Designing a minibinder against ClpS

The binder covers a mostly helical surface of the ATP-dependent Clp protease adapter protein ClpS from Synechococcus sp., where methionines and valines lie among acidic side chains. Every structure and binding effect described here is computed rather than measured.

Target sequence: MAVETIQKPETTTKRKIAPRYRVLLHNDDFNPMEYVVMVLMQTVPSLTQPQAVDIMMEAHTNGTGLVITCDIEPAEFYCEQLKSHGLEQQH

Starting binder, 86 residues: DPEIKKMVAEIKFLALLKLLEREIPDEEMKQRFKKALEEEFQLNKDKFGKLTKEDIRELEKELKKYVKKGDPKGFIKFLRKILARK

Structure prediction before any mutation:
Amino acid sequence: MAVETIQKPETTTKRKIAPRYRVLLHNDDFNPMEYVVMVLMQTVPSLTQPQAVDIMMEAHTNGTGLVITCDIEPAEFYCEQLKSHGLEQQH
Amino acid sequence: DPEIKKMVAEIKFLALLKLLEREIPDEEMKQRFKKALEEEFQLNKDKFGKLTKEDIRELEKELKKYVKKGDPKGFIKFLRKILARK
Repeated sequence: MAVETIQKPETTTKRKIAPRYRVLLHNDDFNPMEYVVMVLMQTVPSLTQPQAVDIMMEAHTNGTGLVITCDIEPAEFYCEQLKSHGLEQQH
Repeated sequence: DPEIKKMVAEIKFLALLKLLEREIPDEEMKQRFKKALEEEFQLNKDKFGKLTKEDIRELEKELKKYVKKGDPKGFIKFLRKILARK
């Protein structure tokens, strides 16, 4: 499972910009499906099992799946946690 | 561990449900396929857990054929053939 933060933030043009970052899961031919799902749920507690499966299947089918859109600090944390669980960026 | 086996089987079932949702635009047809899949899951939970990514790719390739024919039973028969290898 390969992880990458999108560098192009979504912004609202108000008093103060709160950029949002997309955490992407890349396709992974090496890790079992159930492991990927469990890691997603452990890393991002707001994800339900069906949501984690949806993300995993999106990565499987399309090459990448959107895990979450959030502020940069949690996005960096999520990416680091996903990567620390032995995930591959390419196969 | 029986609890982990149950979870793994559920993950594979959900993966196939997602496949049906993506590939079948018609809601009535989608529900027919989903119902057939759910019934098969109840009968063969242990074997669902043994489905691999390669198996799911094979099912994905064949699904369009059965959707075009409106034939959930045919799709389940094909799925059973894969499950029989497990």

On the binder's helix 1, I11, L14 and A15 cover a patch that includes target V37, P50, V53 and M57. Binder K12 forms a salt bridge with target E34, and K18 lies against target D54. From helix 4, K53 and R57 reach the target loop holding D28, D29 and N31.

Each step applies its swaps to the best design so far. Residues belong to the binder unless called the target's.

1. Does the A15W+R22N+R57Q variant still hold onto the target as well as before? Prediction: No, it holds on far less well. Previously A15 met target M57, R22 hydrogen-bonded to target T61, and R57 paired with target D29. The variant cannot be placed reliably. Tryptophan may crowd the interface, but the loss of either arginine could also matter. The starting design stays.

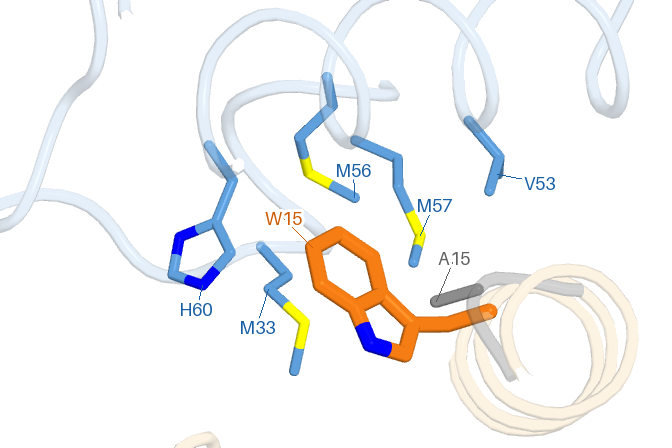
A15W, with the old side chain gray, the new one orange, and target M33, V53, M56, M57 and H60 blue. These views use one predicted model apiece and draw its polar contacts as dashes; the discussion ignores those that don't recur across predictions.

2. Is M29L+E60H a stronger or weaker binder than the best design so far? Prediction: Stronger. Position 29 makes no lasting target contact, and position 60 only grazes target T61, before and after. Elsewhere, L19 now meets target M57 and R22 hydrogen-bonds to target N62. Removing a negative charge near an acidic surface may help, though neither swap is tested alone. Both are carried forward.

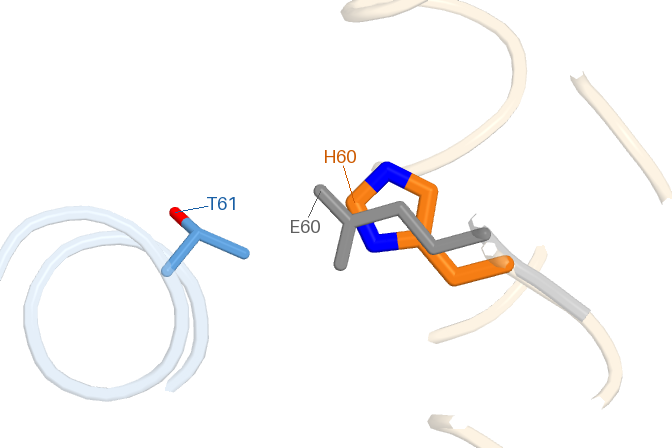
E60H beside target T61.

3. Would A15F+K18Y+R57T make this binder worse at binding the target, or better? Prediction: Much worse. F15 reaches beyond target M57 to target M33, V37, V53 and M56. Y18 and T57 hydrogen-bond to target E58 and H60, but the salt bridges to target D54 and D29 disappear. I11 and L14 also lose some packing, suggesting that the added bulk displaces helix 1. The swaps are dropped.

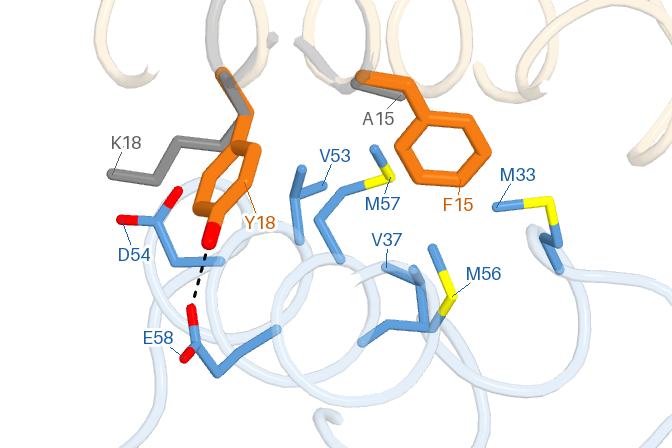
A15F+K18Y among target M33, V37, V53, D54, M56, M57 and E58.

4. Is M7N+K53V+H60N worth synthesizing if the goal is tighter binding? Prediction: No, it probably binds far worse. M7 had rested on target M38, K53 had hydrogen-bonded to the backbone of target D28 and N31, and H60 had brushed target T61. Valine's side chain cannot make those bonds, but without a trustworthy model of the complex the cause remains open. Nothing is kept.

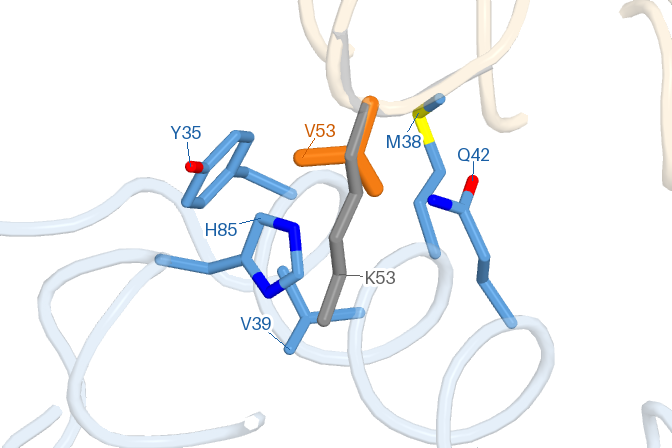
K53V, with the old binder laid onto the new pose, near target Y35, M38, V39, Q42 and H85.

5. How does A15I+K53N+I56L fare compared with the best design so far? Prediction: About equally. I15 trades target M57 for target M33 and M56. N53 still bonds to the target backbone, now at N31 and M33, while L56 keeps only a glancing contact with target M33. R57 loses its salt bridge. Gains and losses may cancel, and the swaps are set aside.

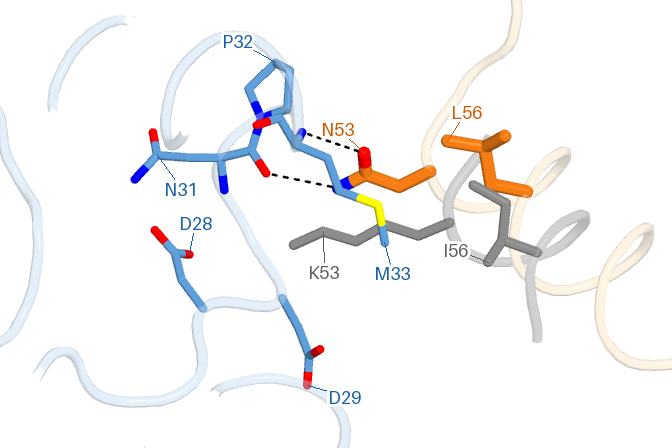
K53N+I56L beside target D28, D29, N31, P32 and M33.

6. Will V8I+L14E+K18S let the binder engage the target more strongly? Prediction: No, far less strongly. V8 had touched target E34, L14 had covered target Q49, P50 and V53, and K18 had paired with target D54. No dependable arrangement emerges for the variant. A plausible cause is glutamate's charge landing on a largely nonpolar patch near target D54. The design stays as it was.

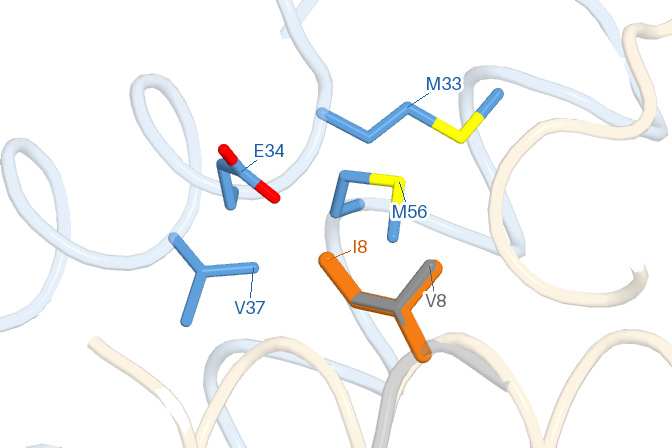
V8I, with the old binder laid onto the new pose, near target M33, E34, V37 and M56.

7. Does V8H+I11D hold onto the target as well as the best design so far? Prediction: Yes, about as well. H8 lies against target E34, as valine did. D11 keeps isoleucine's contacts with target V37 and V53, loses that with target E34, and hydrogen-bonds to target Q49. That bond may offset the loss of a hydrophobic side chain. Neither swap is kept.

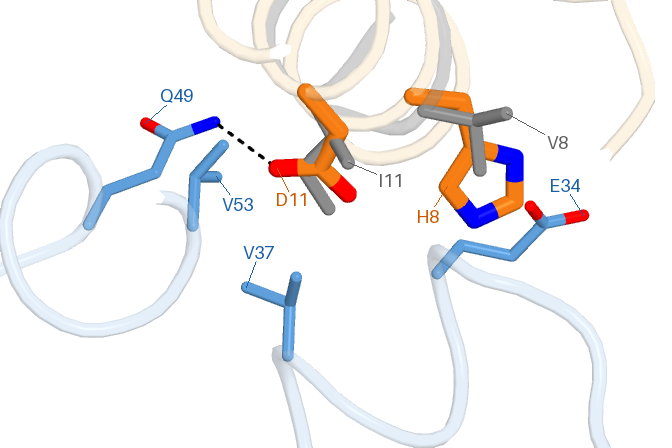
V8H+I11D with target E34, V37, Q49 and V53.

8. Is L14E+K18N+H60Q a stronger or weaker binder than the best design so far? Prediction: Far weaker. The swaps replace the leucine on target P50 and V53, the lysine paired with target D54, and the histidine near target T61. The binder's placement becomes uncertain, and the variant is discarded. L14E is shared with step 6, which makes it the leading suspect, although it is never isolated.

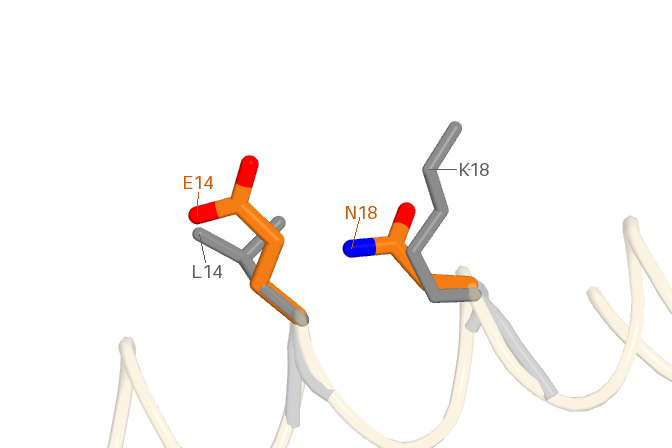
L14E+K18N, with the old binder laid onto the new pose and no target residue close enough to draw.

9. Would L14F+K18A+K53M make binding worse or better? Prediction: Neither better nor worse. F14 still covers target P50 and V53, and A18 keeps target M57 but gives up the salt bridge. M53 exchanges lysine's hydrogen bonds for packing against target M33, M56, M57 and H60. Nonpolar contact apparently can stand in for polar bonds here. The swaps are not adopted.

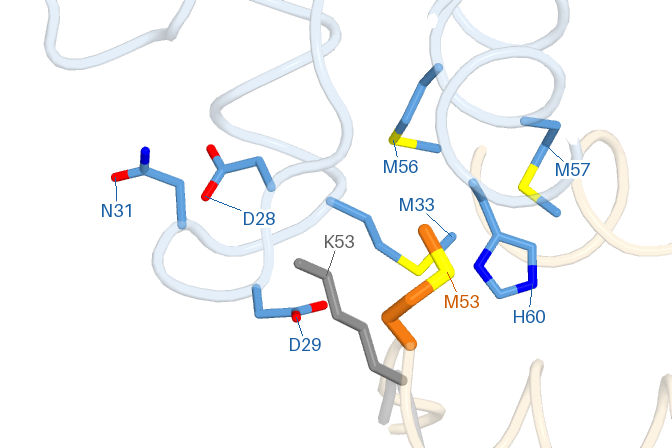
K53M with target D28, D29, N31, M33, M56, M57 and H60.

10. Is D1S+V8I+Q42K worth making for tighter binding? Prediction: Yes, likely, though the gain is slight. I8 rests on target E34 just as V8 did, and positions 1 and 42 have no stable target contact. The contacts do not explain the gain, though a more positive binder may suit this acidic surface. All three swaps are carried forward.

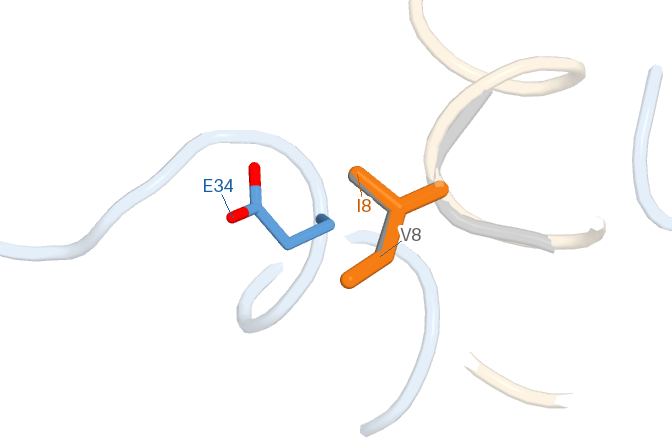
V8I beside target E34.

11. How does I4E+K18S+L43K fare against the target? Prediction: About the same as the best design so far. S18 replaces the salt bridge to target D54 with a hydrogen bond and still touches target M57, so lysine seems dispensable here. Positions 4 and 43 remain off the interface. The variant is set aside.

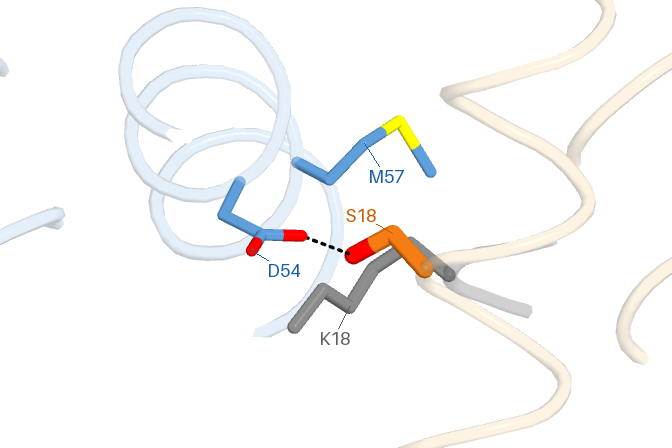
K18S with target D54 and M57.

12. Will L20I+E54K+F78K let the binder engage the target more strongly? Prediction: No, about as strongly. None of these positions contacts the target consistently, before or after. Elsewhere, K53 gains a salt bridge with target D28, K12 meets target M33, and M7 leaves target M38. Added positive charge does not appear to be enough in itself, and the swaps are dropped.

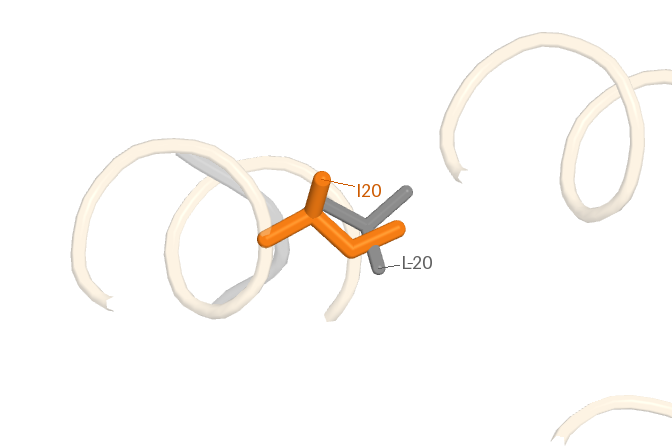
L20I, with no target residue close enough to draw.

13. Does Y66M+V67A+K81E still hold onto the target as well as before? Prediction: Yes, just as well. These positions in helices 4 and 5 lie outside the interface with either set of side chains, which probably explains the unchanged result. The best design so far stands.

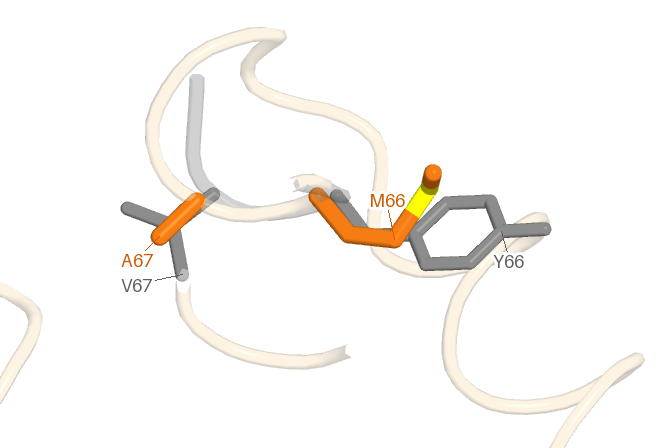
Y66M+V67A, with no target residue near enough to show.

14. Is K18S+E21K+Q31E stronger or weaker than the best design so far? Prediction: Slightly stronger. S18 again trades the salt bridge to target D54 for a hydrogen bond. This time K21 supplies a new bridge to that aspartate, where E21 had no steady contact. Position 31 stays off the interface. Since the K18S variant in step 11 comes out level, E21K is the likeliest contributor, though it is not isolated. All three swaps are kept.

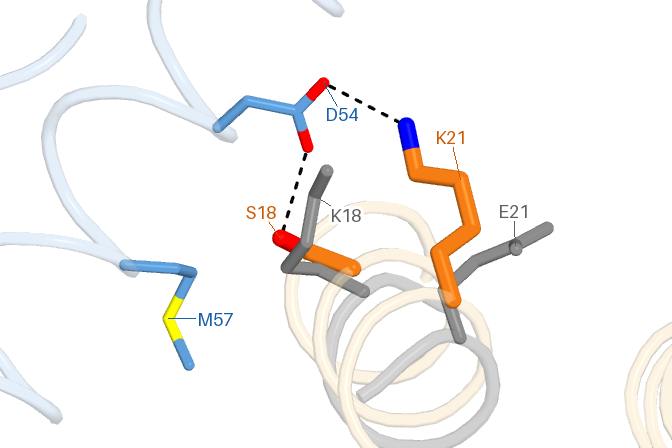
K18S+E21K with target D54 and M57.

15. Would I24V+I56M+V67A make binding worse or better? Prediction: Neither. M56 lies against target M33 as isoleucine did, suggesting that either hydrophobic side chain serves. Positions 24 and 67 make no lasting contact. The swaps are not kept.

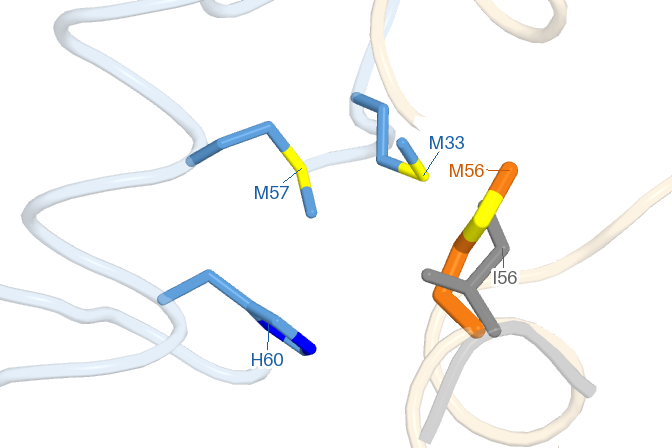
I56M with target M33, M57 and H60.

The best design overall comes from step 14 and carries D1S+V8I+K18S+E21K+M29L+Q31E+Q42K+E60H. It is predicted to bind far better than the start, with a confidently modelled interface.

Final sequence: SPEIKKMIAEIKFLALLSLLKREIPDEELKERFKKALEEEFKLNKDKFGKLTKEDIRELHKELKKYVKKGDPKGFIKFLRKILARK

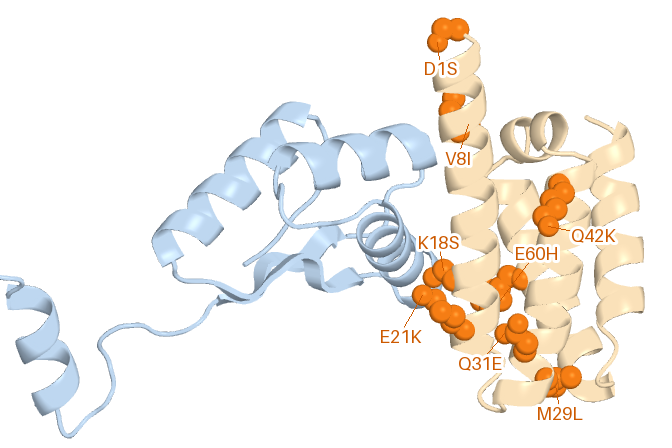
The final complex, with the target pale blue, the binder pale orange, and side chains that differ from the start as orange spheres.

The predictions favor a binder whose helix 1 lays nonpolar side chains at positions 11, 14, 15 and 19 across target V37, P50, V53 and M57. Position 14 accepts leucine or phenylalanine, and position 15 alanine or isoleucine. Position 11 tolerates even an aspartate that finds a hydrogen bond.

Around this patch, they favor partners for the target's acids: K12 for target E34, S18 and K21 for target D54, and R57 for target D29. On helix 4, position 53 can bond to the target backbone or pack as methionine, position 56 suits a hydrophobic residue against target M33, and histidine at 60 rests on target T61.

The predictions argue against glutamate at 14, large aromatics at 15 combined with loss of R57, and the M7N+K53V+H60N combination. These warnings all come from grouped swaps, so blame on any single residue is an inference.